# Fitting a nanobody to an OmpA family protein

A protein surface that mixes acidic, basic and nonpolar side chains poses an awkward chemical problem. A binder has to cover nonpolar groups without stranding charges, and it has to replace the hydrogen bonds to water that it displaces. The surface in this case belonged to an OmpA family protein from an unclassified Psychrobacter, and the sequence may represent just one domain. Every structure and binding outcome described here was computed, and none was measured.

Target sequence: MIKLNPCCQIRRYYNLGDKPVTITGHTDNVGNPTANLALSNDRAEAVKQYLIGRNIDATRLSTTGKGDADPIASNDNEEGRTRNRRIEFTLEE

Starting nanobody: QVQLQESGGGLVQAGGSLRLSCAASGNTFGIDYMGWYRQAPGKERELVAGITSSGRRIYADSVKGRFTISRDNAKNTVYLQMNSLKPEDTAVYYCAVEPLSRFPSFNTERYWGQGTQVTVSS

The two are predicted to dock like this:
Amino acid sequence: MIKLNPCCQIRRYYNLGDKPVTITGHTDNVGNPTANLALSNDRAEAVKQYLIGRNIDATRLSTTGKGDADPIASNDNEEGRTRNRRIEFTLEE
Amino acid sequence: QVQLQESGGGLVQAGGSLRLSCAASGNTFGIDYMGWYRQAPGKERELVAGITSSGRRIYADSVKGRFTISRDNAKNTVYLQMNSLKPEDTAVYYCAVEPLSRFPSFNTERYWGQGTQVTVSS
């Protein structure tokens, strides 16, 4: 199977062109809020570094972490916790 | 599909030390976060320590100064050095890893080990 070129696919899929983008990390609620905030910040930064390595301009990328503060699913089962452990991309206005 | 193998658990007297190891194998591409969690009988699983590929370390307050997390990225292995052990540290200790990269959503799926028992006697 031919592996896809991640740089081109990431730009096309996320519509990252030349626009400013905020990368937001999220966790589930396992652990404590302070640790989860730090982890979410580190995950967002790791994604930024990955994108820089794939030739996306660092000056367009901002990172933030929300820890476990913004769940999109229940934290009471593994399915919901998996959905909460996510990275979101937000285009700046 | 990541497989995790914990080792190093056991029975130790209070004040003693143990070193836990967890090796990741299988589809280990892009592992970023590795961590140790524990669950005592009748309690919720809690974070003990975590470490990212950049070396950022996070500890639960109850273990700061006594436990040290480290990793060997070439071996995809995380370690937990546990010193000055107390009876309240008795729990099953679980290794967890979160790979960073699965295009297109940067999958944050967490994989868990089977756990290793740590028992600290008074």

Residues are numbered sequentially along each chain, with no antibody numbering scheme. All mutations were in the nanobody. Each candidate was made from, and compared with, the best design up to that point, called the baseline. The first baseline was the starting nanobody, which could not be placed on the target with confidence.

## CDR3 and the target's arginines

The first candidate carried R110D, a charge reversal in CDR3 at a residue with no contacts that could be assigned. It was predicted to diminish binding and was dropped. Its placement was also uncertain, so there was no structural explanation to draw.

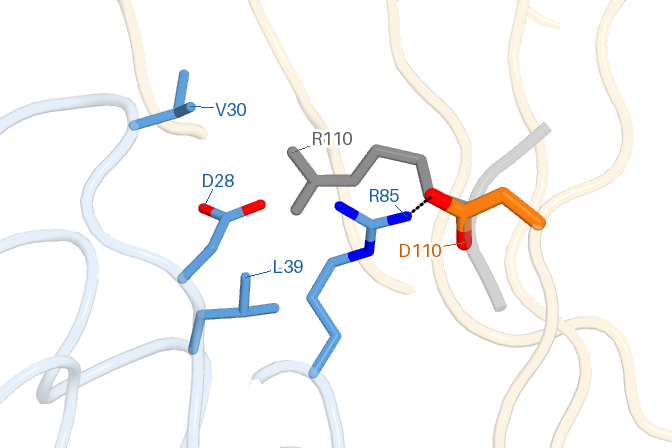
R110D near target Asp28, Val30, Leu39 and Arg85, with the old side chain gray, the new one orange and target residues blue, as in all the close-ups. In every panel, a dashed line is a polar contact in that particular model; the discussion ignores those that don't recur across predictions.

T108Y exchanged a small CDR3 threonine, likewise without assignable contacts, for an aromatic residue. The mutation was predicted to boost binding greatly, and this candidate became the baseline. The nanobody now had a defined position, with Tyr108 lying against target Arg43, Arg85 and Ile87 and its main chain hydrogen-bonded to the backbone and side chain of Arg85. A tyrosine ring can cover both an aliphatic side chain and the flat face of an arginine, which probably helped anchor the loop.

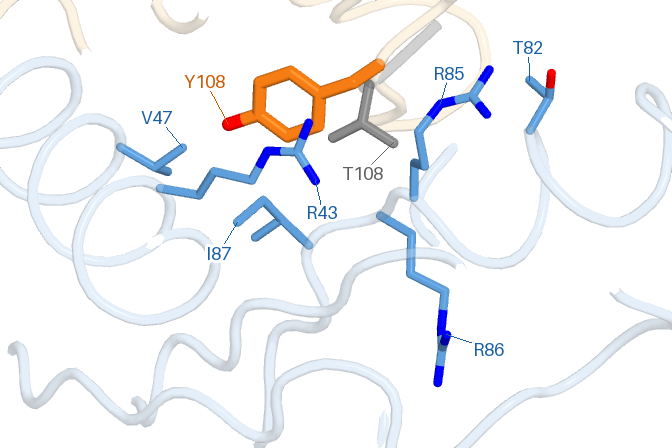
T108Y with target Arg43, Val47, Thr82, Arg85, Arg86 and Ile87.

G30S/E98D/P99R changed one position in CDR1 and two in CDR3. Nanobody Gly30 and Pro99 had made no consistent contact, while Glu98 formed salt bridges with target Arg43 and Arg85 but also sat near the like-charged Asp28. A large boost in binding was predicted, and all three mutations were carried forward.

Asp98 kept the bridge to Arg43, gave up the one to Arg85 and was no longer close to Asp28. Ser30 and Arg99 made no lasting contact. Elsewhere, nanobody Asp32 gained a salt bridge to Arg43, and Tyr108 reached target Arg86. The shorter acid may have relieved repulsion, but no single mutation could be given the credit.

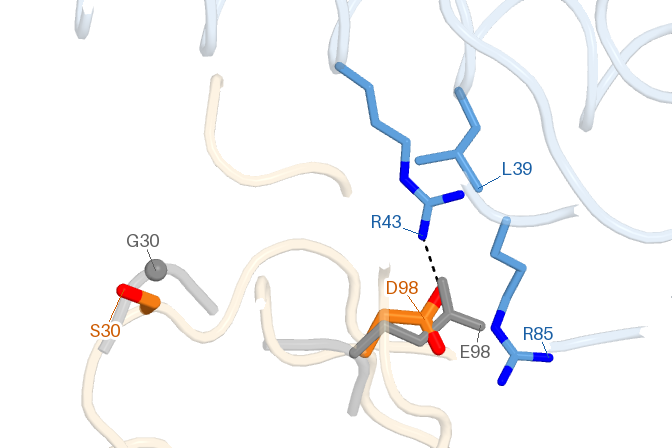
E98D and G30S with target Leu39, Arg43 and Arg85.

F106E/Y108H/R110G altered three CDR3 residues. Phe106 had rested on target Val47, Ile87 and Phe89 and shared a backbone hydrogen bond with Ile87. Tyr108 had covered Arg43, Arg85, Arg86 and Ile87, and nanobody Arg110 lay near the like charges of Arg43 and Arg85. The combination was predicted to diminish binding severely and was discarded. The nanobody could no longer be placed reliably. Putting a carboxylate on a nonpolar patch while shrinking a nearby ring was a plausible cause, though the effects could not be separated.

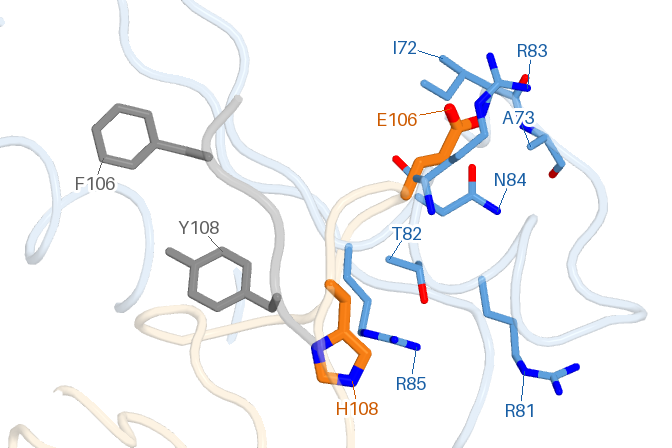
Y108H and F106E, laid onto the earlier design's pose, with target Ile72, Ala73, Arg81, Thr82, Arg83, Asn84 and Arg85.

## CDR2 and the helix bearing Asp42

T52V/S105A/N107V removed polar groups from CDR2 and CDR3. Thr52 had leaned on target Asp42 and hydrogen-bonded to it, Ser105 had no regular partner, and Asn107 had hydrogen-bonded to the backbone of target Thr82 and Arg85. Predicted binding was essentially unchanged, so the baseline stayed.

Val52 still lay against Asp42, Ala105 found no partner, and Val107 only grazed Thr82, Arg85 and Arg86. Nanobody Ile58 picked up a contact with target Leu39. The lost hydrogen bonds seemed dispensable when the replacements were of similar size, although gains and losses may have cancelled.

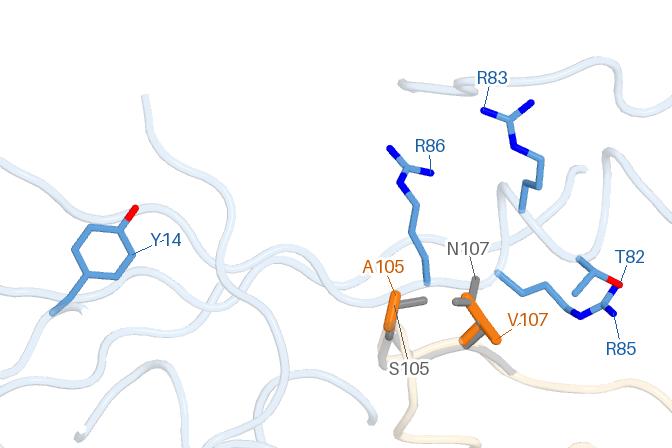
N107V and S105A with target Tyr14, Thr82, Arg83, Arg85 and Arg86.

T52Y put a much larger side chain where the threonine met target Asp42. It was predicted to diminish binding sharply and was not kept. Tyr52 touched Leu39 and Asp42 but made no hydrogen bond to the latter. Nanobody Asp98 and Phe103 gained contact with target Arg43 and Ile10 respectively, while Asn107 lost its hydrogen bonds and Tyr108 no longer lay against Arg85. Since valine had been tolerated in the previous candidate, bulk was the likelier problem, with the ring disturbing the fit as far away as CDR3.

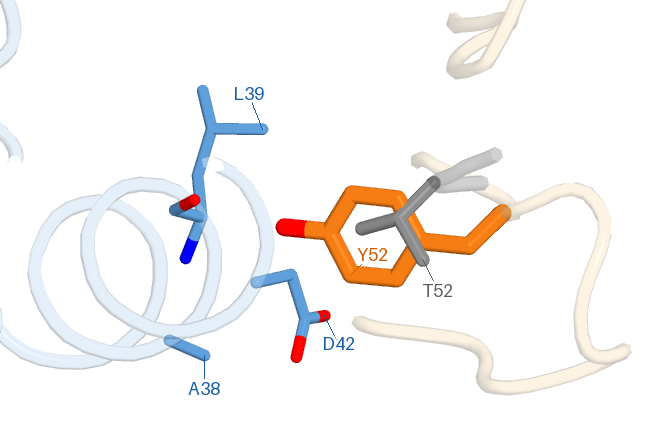
T52Y with target Ala38, Leu39 and Asp42.

## CDR3 along the target's strand

Y108D placed an acid where the tyrosine had covered target Arg43, Arg85, Arg86 and Ile87. The prediction was for greatly diminished binding, and Tyr108 was retained. The candidate had no reliable binding position. Although its charge complemented the arginines, aspartate offers little surface for packing and is costly to strip of water, which suggested that this position needed a broad ring more than an opposite charge.

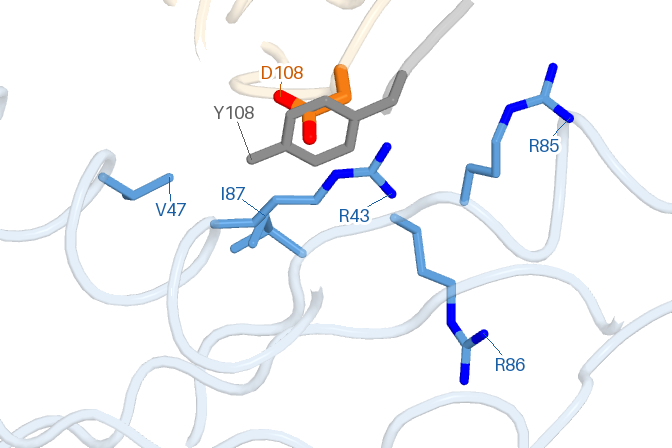
Y108D with target Arg43, Val47, Arg85, Arg86 and Ile87.

S105V made a CDR3 serine with no consistent target contact larger and nonpolar. This was predicted to diminish binding, leaving the baseline in place. Val105 touched target Tyr13, and its backbone hydrogen-bonded to Tyr14. Those added contacts did not explain the loss.

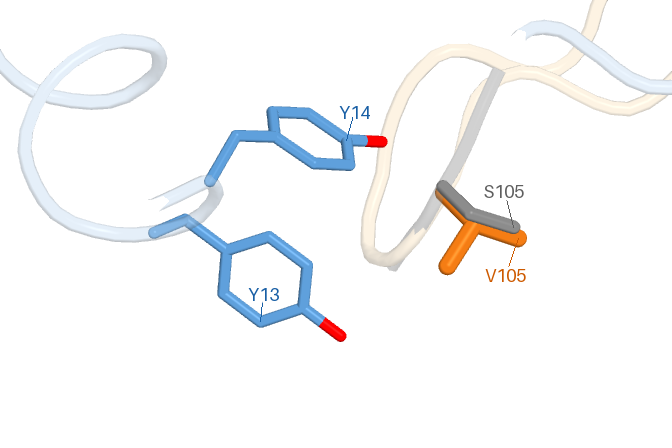
S105V with target Tyr13 and Tyr14.

F106A removed the ring that sat on target Val47, Ile87 and Phe89. Binding was predicted to diminish, and the mutation was set aside. Ala106 preserved the backbone hydrogen bond with Ile87 but none of the packing, and nanobody Arg102 lost touch with target Tyr50. The main chain could evidently still pair with the strand, but a methyl group was probably too small to cover the nonpolar patch beside it.

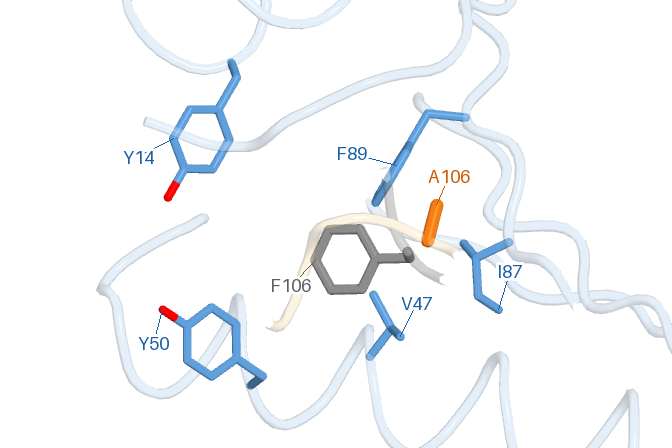
F106A with target Tyr14, Val47, Tyr50, Ile87 and Phe89.

E109Y replaced a CDR3 glutamate that only brushed target Arg85. It was predicted to boost binding and joined the baseline. Tyr109 settled against target Thr82, in the short helix before the strand. The glutamate had formed no salt bridge, so exchanging it for a ring probably added buried surface at little cost.

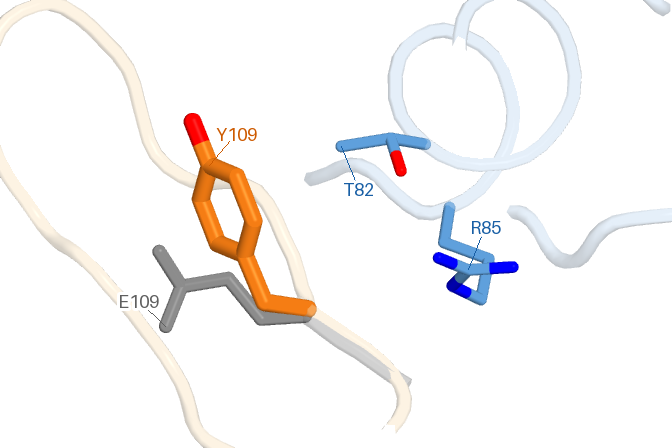
E109Y with target Thr82 and Arg85.

F106Y added a hydroxyl to a ring that, in the updated baseline, touched target Ile10 as well as Val47, Ile87 and Phe89. The change made no appreciable difference to predicted binding, and phenylalanine stayed. Tyr106 kept the backbone bond with Ile87 and the same packing except for Ile10. The patch appeared to accept either ring, with nothing gained from the hydroxyl.

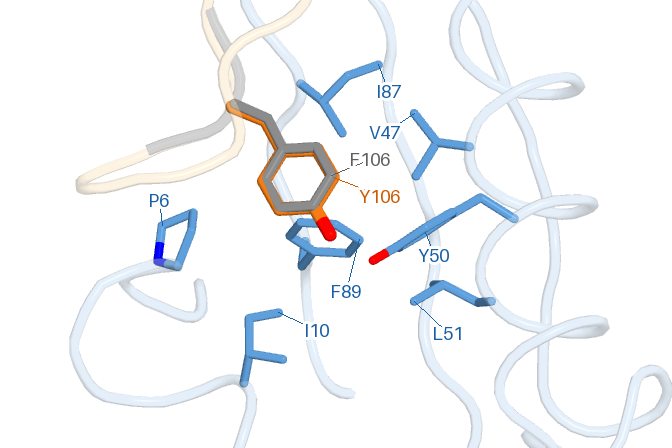
F106Y with target Pro6, Ile10, Val47, Tyr50, Leu51, Ile87 and Phe89.

N107W introduced an indole where the asparagine had hydrogen-bonded to the backbone of target Thr82 and Arg85. It was predicted to diminish binding heavily and was rejected. Trp107 lay on Arg86 without those bonds. Nanobody Phe103 gained contact with target Ile10, while Arg102 left Tyr50. The earlier candidate containing Val107 had also lacked the bonds and fared no worse than its baseline, so the size of tryptophan was the more probable cause.

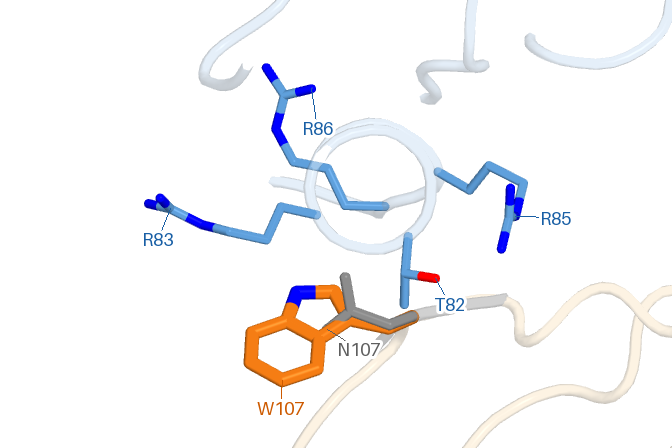
N107W with target Thr82, Arg83, Arg85 and Arg86.

Y108P changed both side chain and main chain at the residue that covered target Arg43, Arg85, Arg86 and Ile87 and hydrogen-bonded to Arg85. A steep fall in binding was predicted, and the baseline held. Pro108 still touched the arginines but lost Ile87 and the hydrogen bonds.

The whole nanobody shifted. Its Leu47, Ile58 and Phe106 met target Gly31, Leu39 and Tyr50 respectively, while Arg102 left Tyr50 and Phe106 lost both Ile10 and its backbone bond with Ile87. Proline lacks an amide hydrogen as well as an aromatic ring, and it probably broke the pairing between CDR3 and the target backbone.

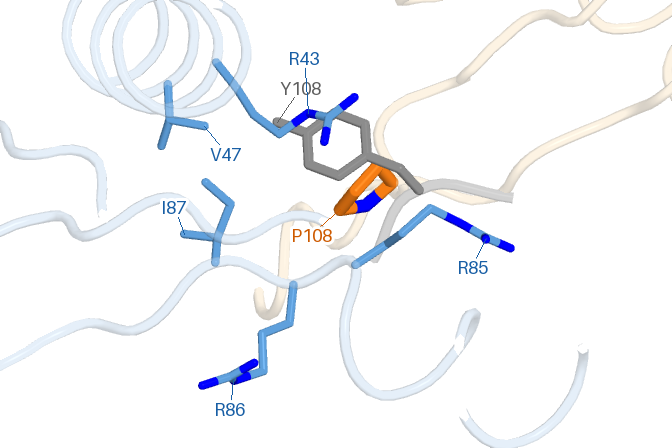
Y108P with target Arg43, Val47, Arg85, Arg86 and Ile87.

## The helices and the tip of CDR3

Y33R/D98N/F103W spanned CDR1 and CDR3. Tyr33 had rested on target Leu39, Asp98 had formed a salt bridge with Arg43, and Phe103 had just skimmed Cys7. Together the mutations were predicted to diminish binding drastically, and none was kept. No dependable placement remained. Adding a positive charge and removing a negative one near the target's arginines could have been responsible, but the larger ring at position 103 might also have contributed.

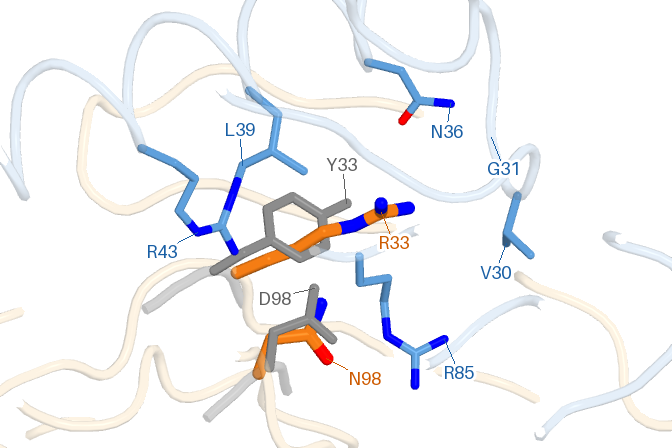
Y33R and D98N with target Val30, Gly31, Asn36, Leu39, Arg43 and Arg85.

R102K kept the positive charge of a CDR3 arginine that lay against target Tyr50. It was predicted to diminish binding, so the arginine remained. Lys102 found no stable partner, although nanobody Arg56 and Phe103 gained contacts with target Ala38 and Ile10 respectively. A flat guanidinium group can stack on an aromatic ring in a way that lysine's amine cannot, so shape seemed to matter beyond charge.

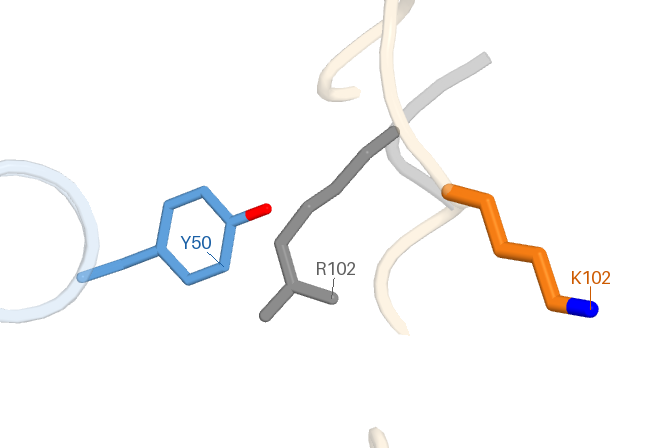
R102K with target Tyr50.

In R56S/S101L/P104S, the first mutation removed a CDR2 arginine that packed against target Asp42 and formed a salt bridge with it. In CDR3, Ser101 had no consistent contact, and Pro104 shared a backbone hydrogen bond with target Cys7. This candidate was predicted to diminish binding by a wide margin and went no further.

Ser56 offered Asp42 only a hydrogen bond, Leu101 made no lasting contact, and Ser104 merely brushed Pro6 and Cys7. Nanobody Ile58 reached target Leu39 and Asn107 bonded to the Arg83 backbone, but Tyr109 left Thr82. The lost salt bridge and a more flexible loop tip were both plausible causes, and neither was tested alone.

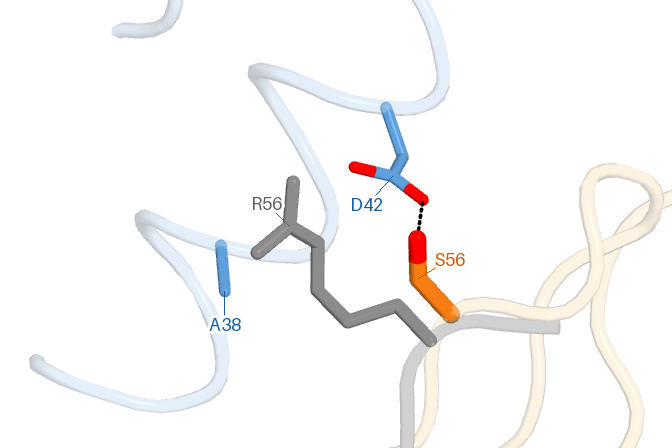
R56S with target Ala38 and Asp42.

F106A was then tried on the baseline containing Tyr109, where the ring touched target Ile10, Val47, Ile87 and Phe89. The prediction was for diminished binding, and phenylalanine was kept. As before, only the backbone bond with Ile87 survived at this position, and nanobody Arg102 lost Tyr50. A new hydrogen bond from Asn107 to the target's Arg83 backbone apparently could not make up for the uncovered patch.

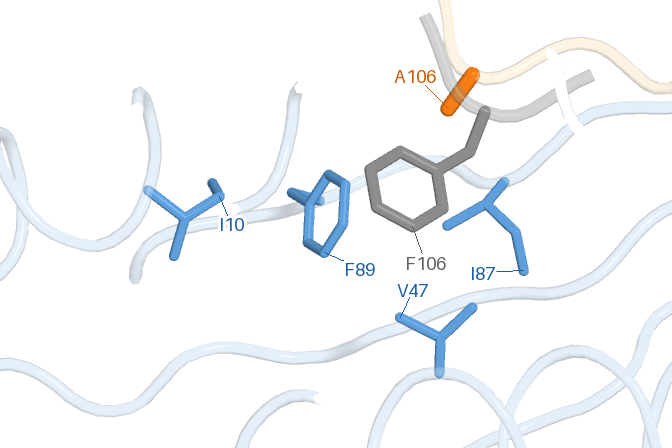
F106A with target Ile10, Val47, Ile87 and Phe89.

S105T added a methyl group to a serine that by then touched target Pro6. Predicted binding stayed about level, and the baseline was retained. Thr105 had no consistent contact, suggesting that the one with Pro6 mattered little. Threonine and valine are similar in shape, so branching alone could not explain the earlier result with S105V.

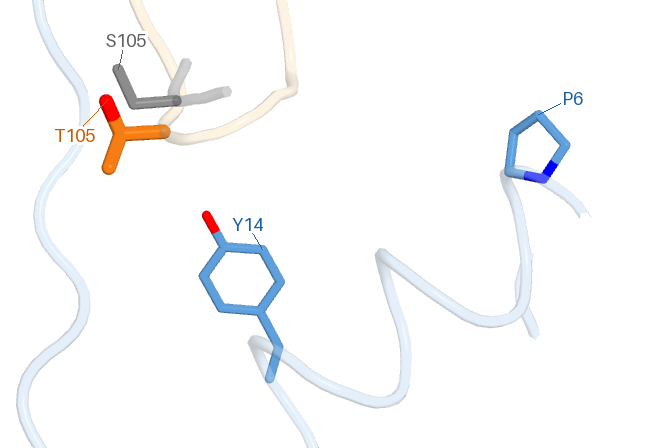
S105T with target Pro6 and Tyr14.

## The assembled interface

The best design overall carried G30S/E98D/P99R/T108Y/E109Y. It was predicted to bind far better than the starting nanobody, and its interface was modelled with confidence.

Final nanobody: QVQLQESGGGLVQAGGSLRLSCAASGNTFSIDYMGWYRQAPGKERELVAGITSSGRRIYADSVKGRFTISRDNAKNTVYLQMNSLKPEDTAVYYCAVDRLSRFPSFNYYRYWGQGTQVTVSS

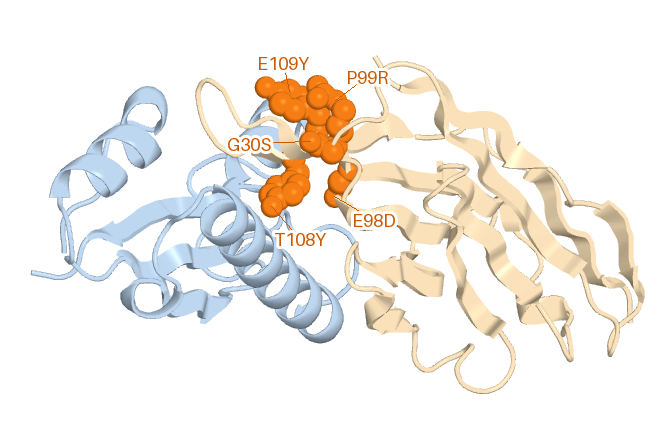
The whole final complex, with the target pale blue, the nanobody pale orange and side chains that differ from the start shown as orange spheres.

The predictions favored a CDR3 that paired its backbone with target Arg85 and Ile87 and presented aromatic rings to the surrounding surface. Nanobody position 108 was best served by tyrosine, covering target Arg43, Arg85, Arg86 and Ile87. Position 106 favored phenylalanine or tyrosine over the nonpolar patch around Val47, Ile87 and Phe89. Tyrosine at 109, against target Thr82, and arginine at 102, against Tyr50, each did better than the alternative tried.

Along the target's long helix, the favored design matched charges. Nanobody Asp32 and Asp98 paired with Arg43, while Arg56 paired with Asp42, supported by hydrogen bonds from Thr52 and Ser54. Around them, nanobody Tyr33 covered target Leu39, Ile58 covered Ala35 and Ala38, and framework Tyr37 met Val30. Farther off, Pro104 held the backbone of target Cys7. These contacts were not tested by isolated mutations, apart from that of Thr52, so their individual importance was less certain.

The predictions argued against bulky rings at nanobody positions 52 and 107, alanine at 106, aspartate or proline at 108, and valine at 105, where serine or threonine served. They also gave no support to adding acids simply because the target had arginines nearby. Nanobody Arg110 remained close to like charges, yet neither candidate that replaced it did better. What the models favored was side chains sized to their sites, with the CDR3 backbone left free to pair with the target.